Fitting a minibinder to a bacterial enoyl-CoA hydratase

How does a small helical protein cover greasy side chains that lie among charged ones? This site on bacterial enoyl-CoA hydratase mixes tryptophan, leucine, proline and phenylalanine with glutamate and lysine, across helices and loops.

Target: MLTFDTLAAFRAHVGQSLGTSEWVTITQDMVNDFAKATGDDQWIHVNAEMAKLSPFKTTIAHGFLTLSLAPKCMYGMYRVKSVKMGLNYGTNKVRFTSPVPTGSRVRMHAVLKEVEDQANGIKSVVEAVFELEGSAKPACVAELITLMFE

Starting binder: SKMEKIKKALEKIFKKLEKLLEENPEEAIEELFKKLFKLIKKYLTKEERKKLRKILKELEKFYKQMAKFNPDENWAEVVKDFLEALFEYIGKMQ

All structures and outcomes here are computed, reflecting a model's assessment of each interface rather than any measurement. Replacements are always in the 94-residue binder, and each mutant is compared with its parent, the best design so far.

In the binder's third helix, Ile55 touches target Met50, Leu59 meets target Trp43, Leu53 and Ser54, and Phe62 meets target Trp43 and Ile44. In its fourth, Asp81 forms a salt bridge with target Lys57. What follows from Ile55→Tyr, Leu59→Gln, Phe62→Tyr and Asp81→Glu?

The mutant scores far below the parent, and the model cannot place it reliably. Polar glutamine may suit those greasy neighbours poorly, though no replacement is isolated.

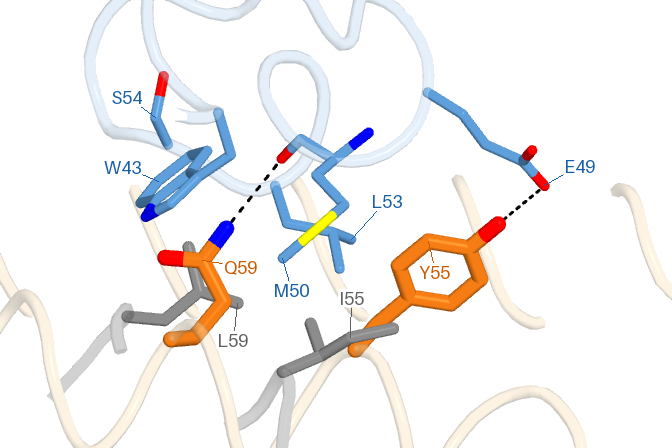
Leu59→Gln and Ile55→Tyr, with old side chains gray, new ones orange, and target Trp43, Met50 and Leu53 blue. In every panel, a dashed line is a polar contact in that particular model; the text follows the consensus of the predictions, so the two can differ.

Binder Tyr89, in the fourth helix, rests against target Glu49 and Leu53. What if Tyr89→Trp joins Leu59→Lys and Phe62→Tyr, both beside target Trp43?

Binding is far less likely, by the model, and the docking is uncertain. Burying lysine's charge is one plausible cost.

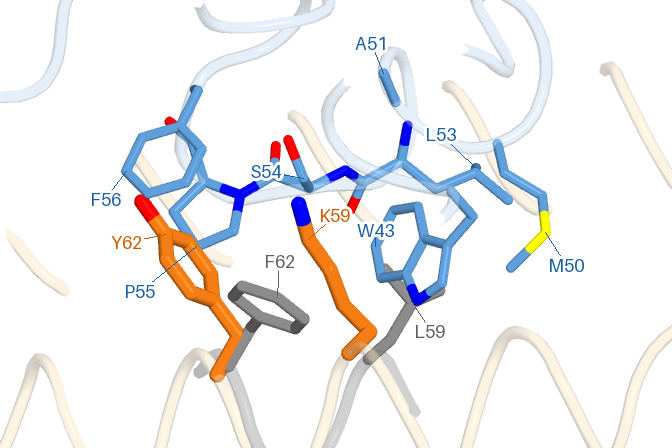
Leu59→Lys and Phe62→Tyr, overlaid on the parent's pose, near target Trp43, Leu53 and Pro55.

Binder Met66, in the third helix, touches target Pro55, while Phe37, in the second, has no lasting target contact. How do Phe37→Tyr and Met66→Thr fare?

They are predicted to improve binding, and this mutant becomes the parent. Thr66 still touches target Pro55, while binder Lys92 no longer sits close to target Lys52. Less repulsion might help, but neither replacement can take sole credit.

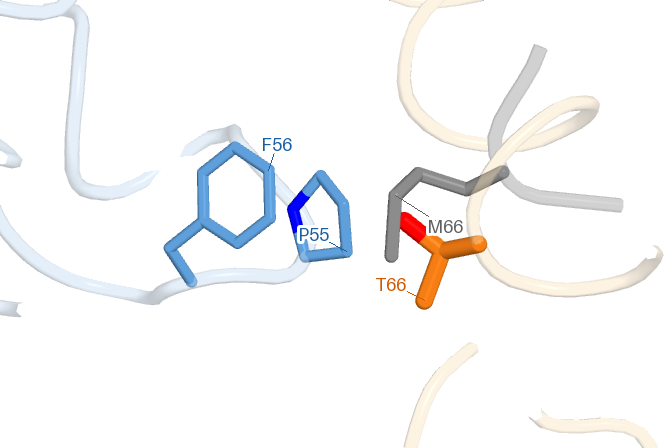
Met66→Thr beside target Pro55 and Phe56.

Binder Glu58, in the third helix, now hydrogen-bonds to target Trp43, while Leu59 and fourth-helix Phe82 both touch target Leu53. What about Glu58→Tyr, Leu59→Ile and Phe82→Tyr?

This is a far poorer predicted binder, with no dependable placement. Losing the glutamate's bond, or adding a branch or hydroxyl near target Leu53, could be responsible.

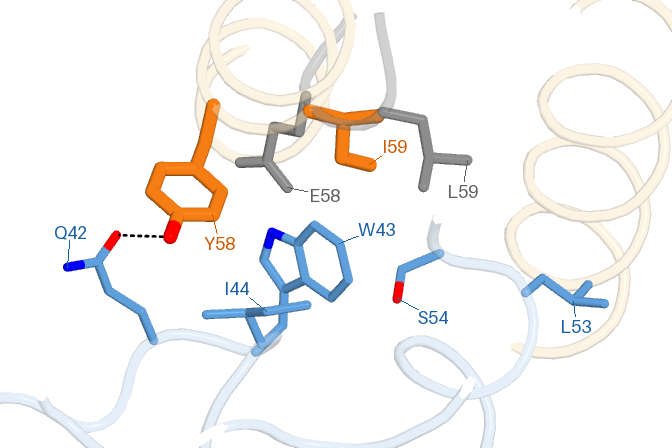
Glu58→Tyr and Leu59→Ile near target Trp43, Ile44 and Leu53.

Binder Tyr63, in the third helix, lies against target Ser54 and Pro55 and hydrogen-bonds to the target backbone at Leu53 and Ser54. What happens with Tyr63→Trp, Tyr89→Phe beside target Leu53, and Leu20→Lys and Ile40→Val outside the interface?

Predicted binding is about the same, so the parent stays. Trp63 keeps the packing and the bond to target Leu53, and Phe89 touches target Glu49 and Leu53. The new rings seem to do similar work.

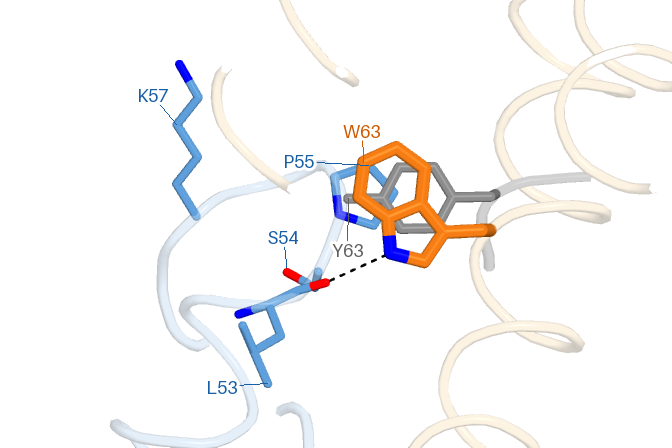
Tyr63→Trp beside target Leu53, Ser54 and Pro55.

Binder Tyr63 and Thr66 share target Pro55, while Asp81 and Leu86 graze target Lys57 and Leu53, respectively. How do Tyr63→Met, Thr66→Trp, Asp81→Gln and Leu86→Met fare?

They score far below the parent. The binder shifts, with Trp66 reaching target Pro55, Phe56 and Pro99, and Gln81 hydrogen-bonding to target Lys57. Met63 keeps only target Pro55, so the new contacts may not repay the loss of the ring.

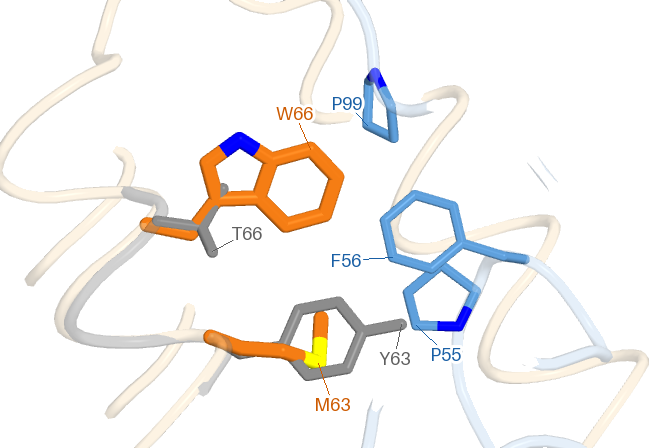
Tyr63→Met and Thr66→Trp near target Pro55, Phe56 and Pro99, with the parent overlaid on the mutant's pose.

Binder Val78 and Asp81 only brush target Lys57. What if Val78→Leu and Asp81→Glu accompany Leu59→Trp, against target Trp43 and Leu53?

The set is predicted to impair binding severely, leaving no trustworthy arrangement. Tryptophan is greasy, but may be too bulky here.

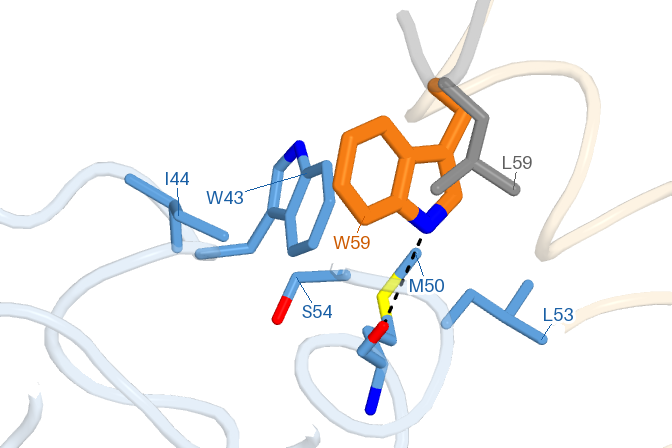
Leu59→Trp among target Trp43, Met50 and Leu53.

Binder Tyr89 leans on target Leu53, while loop residue Thr45 has no regular target partner. What do Thr45→Asn and Tyr89→His do?

The mutant scores roughly level with the parent, which is retained. His89 hardly reaches target Leu53, suggesting that this contact is dispensable.

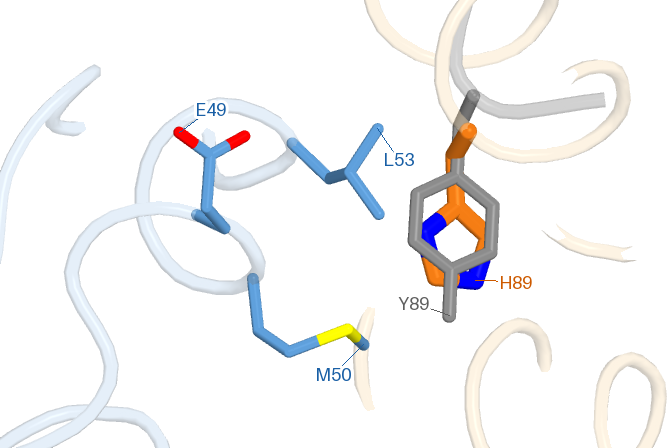
Tyr89→His near target Glu49, Met50 and Leu53.

What if Glu58→Tyr, at the hydrogen bond to target Trp43, is paired with Phe82→Gln, at the contact with target Leu53?

The model finds binding much less likely and settles on no clear pose. Glutamine may cover leucine poorly, although Glu58→Tyr could also be responsible.

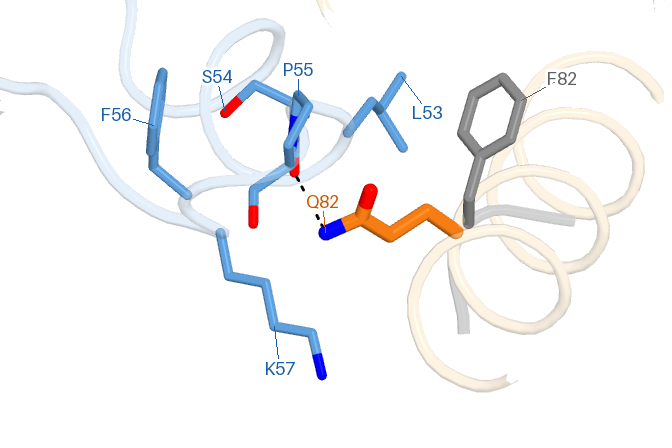
Phe82→Gln near target Leu53, Ser54 and Pro55.

Binder Tyr63 and Phe82 both contact target Leu53. Val78 skims target Lys57, and Ala85 skims target Lys52 and Leu53. Where do Tyr63→Ile, Val78→Ile, Phe82→Trp and Ala85→Val lead?

They give a poorer predicted binder. Trp82 takes over the backbone bond to target Leu53, Val85 meets target Lys57, and both isoleucines touch target Pro55. Again, losing the ring at binder position 63 may outweigh the gains.

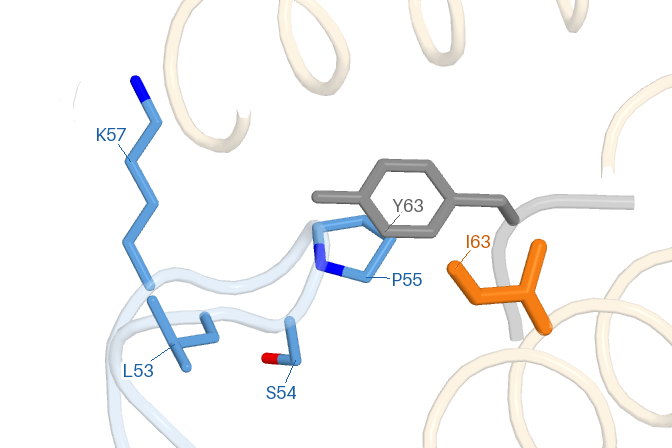
Tyr63→Ile beside target Leu53, Ser54 and Pro55.

In this parent, Phe62 spans target Trp43, Ile44, Pro55 and Phe56. How does Phe62→Tyr fare with Ile55→His beside target Met50, and Phe82→Gln and Leu86→Tyr beside target Leu53?

The mutant falls far below the parent in the prediction, and its position is unresolved. Adding so much polarity to a greasy face is a likely cause.

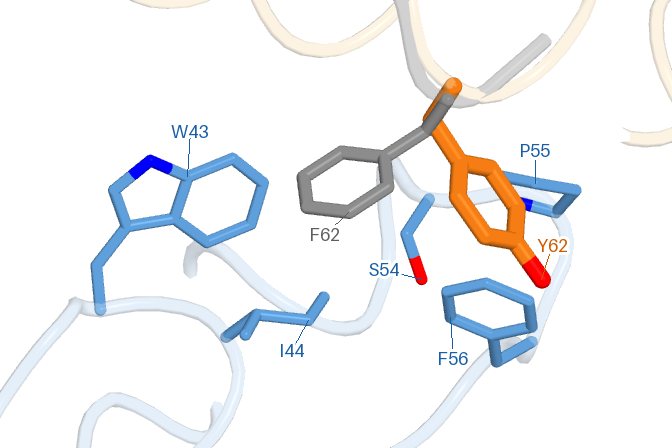
Phe62→Tyr, overlaid on the parent's pose, near target Trp43, Ile44, Pro55 and Phe56.

Binder loop residue Asn70 hydrogen-bonds to target Lys137. What comes of Asn70→Gln together with Glu58→Leu, Leu59→Glu and Phe62→Asp, which replace neighbours of target Trp43?

Binding is predicted to suffer greatly, and no credible complex emerges. Carboxylates probably pay heavily for shedding water against this nonpolar patch.

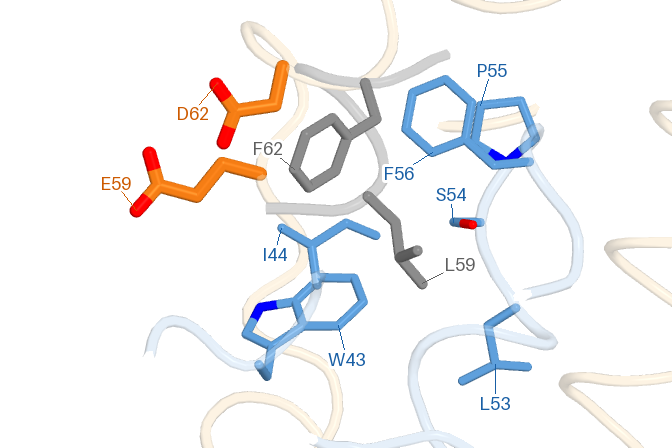
Phe62→Asp and Leu59→Glu, overlaid on the parent's pose, near target Trp43, Ile44 and Leu53.

Binder Phe62 and Tyr63 both touch target Pro55, whereas Phe14 and Leu52 lack steady target contacts. What about Phe14→Tyr, Leu52→Met, Phe62→Val and Tyr63→Trp?

This mutant scores above the parent and replaces it. Val62 touches target Trp43 and Pro55, Trp63 bonds to the backbone of target Leu53, and binder Trp75 and Val78 now reach target Pro55. The smaller valine may let these residues close around the proline. Trp63 appeared earlier without a gain, so it may not explain this one alone.

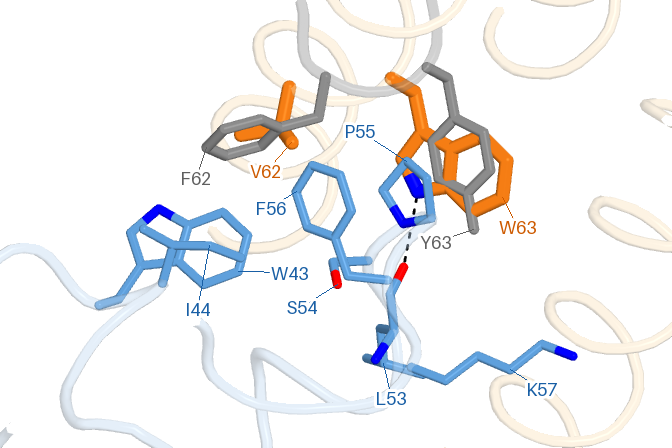
Tyr63→Trp and Phe62→Val near target Trp43, Leu53 and Pro55.

Binder Glu58 now rests on target Trp43, Asp81 pairs with target Lys57, and Phe82 covers target Leu53. What follows from Glu58→Val, Asp81→Asn and Phe82→Tyr?

The result is a much poorer predicted binder whose contacts cannot be trusted. Neutralizing the salt bridge, burying a hydroxyl or shortening residue 58 could each contribute.

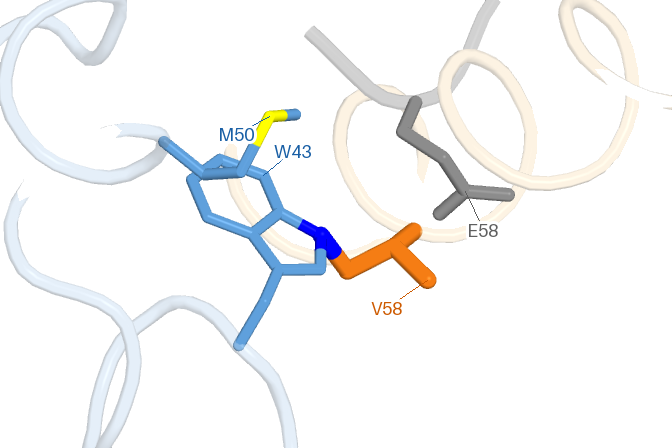
Glu58→Val beside target Trp43 and Met50.

Binder Trp63 bonds to the target backbone, and Thr66 touches target Pro55 and Phe56. How do Trp63→Phe and Thr66→Val fare, with Arg53→Glu and Lys57→Glu on the binder outside the interface?

Predicted binding hardly changes, and the parent stands. Phe63 loses the hydrogen bond but still covers target Ser54 and Pro55, while Val66 keeps threonine's contacts. The ring seems to matter more than the bond.

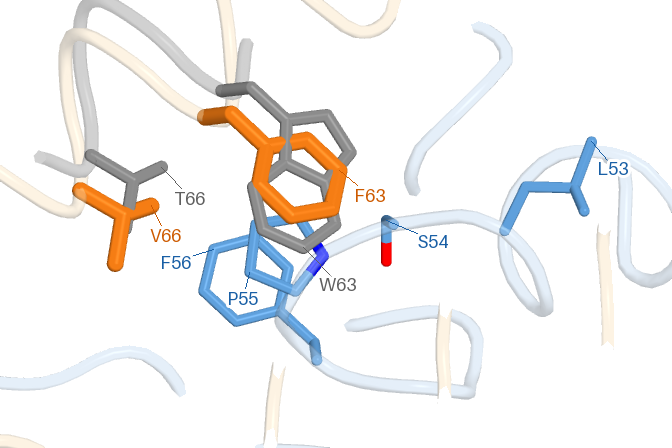
Trp63→Phe and Thr66→Val near target Ser54, Pro55 and Phe56.

Binder Val78 touches target Pro55, while second-helix Glu30 and loop residue Glu73 have no consistent target partners. What do Glu30→Asp, Glu73→Trp and Val78→Leu do?

By the model, this mutant is more likely to bind, and all three replacements are kept. Trp73 lies against target Phe56, Leu78 only grazes target Pro55 and Lys57, and binder Glu58 regains its bond to target Trp43. The added aromatic contact is a plausible cause, though not isolated.

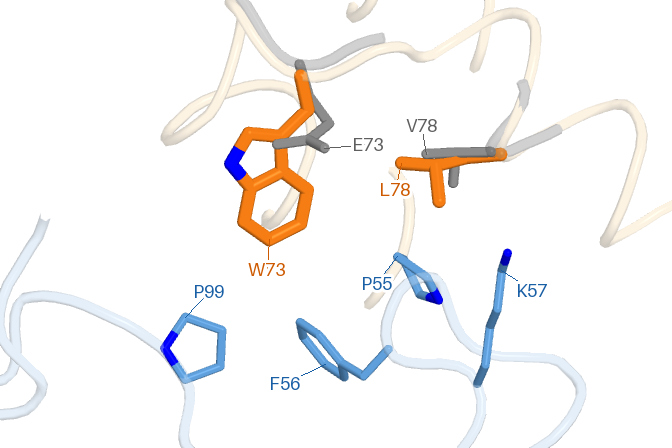
Val78→Leu and Glu73→Trp near target Pro55, Phe56, Lys57 and Pro99.

That mutant is the best overall, a far better predicted binder than the start, with a confidently modelled interface. It carries Phe14→Tyr, Glu30→Asp, Phe37→Tyr, Leu52→Met, Phe62→Val, Tyr63→Trp, Met66→Thr, Glu73→Trp and Val78→Leu.

Final binder: SKMEKIKKALEKIYKKLEKLLEENPEEAIDELFKKLYKLIKKYLTKEERKKMRKILKELEKVWKQTAKFNPDWNWAELVKDFLEALFEYIGKMQ

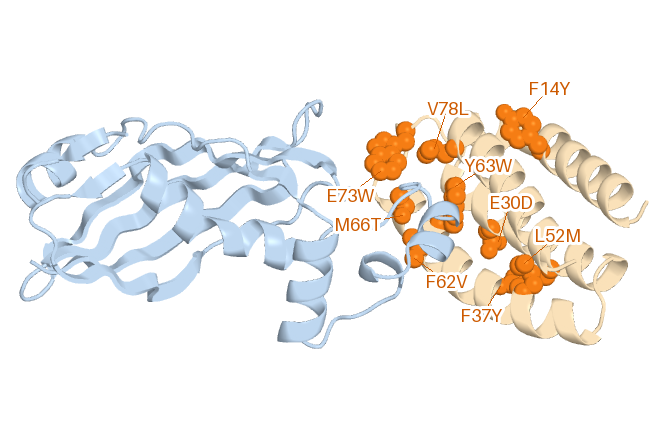
The final complex, with the target pale blue, the binder pale orange and side chains that differ from the start as orange spheres.

The predictions favor a binder that covers target Trp43, Leu53, Pro55 and Phe56 with well-fitted, mostly nonpolar side chains. On the binder, that means leucine at 59, an aromatic ring at 63 and phenylalanine at 82, with compact valine at 62 and threonine or valine at 66. Tryptophans at 73 and 75 extend the cover over the target loop, while Glu58 and Asp81 supply polar partners for target Trp43 and Lys57. Binder position 89 appears more forgiving.

Because replacements came in groups, the cautions are inferences. The predictions favor avoiding charge or added polarity at binder positions 59, 62 and 82, extra bulk at 59, replacement of Glu58, and loss of the ring at 63.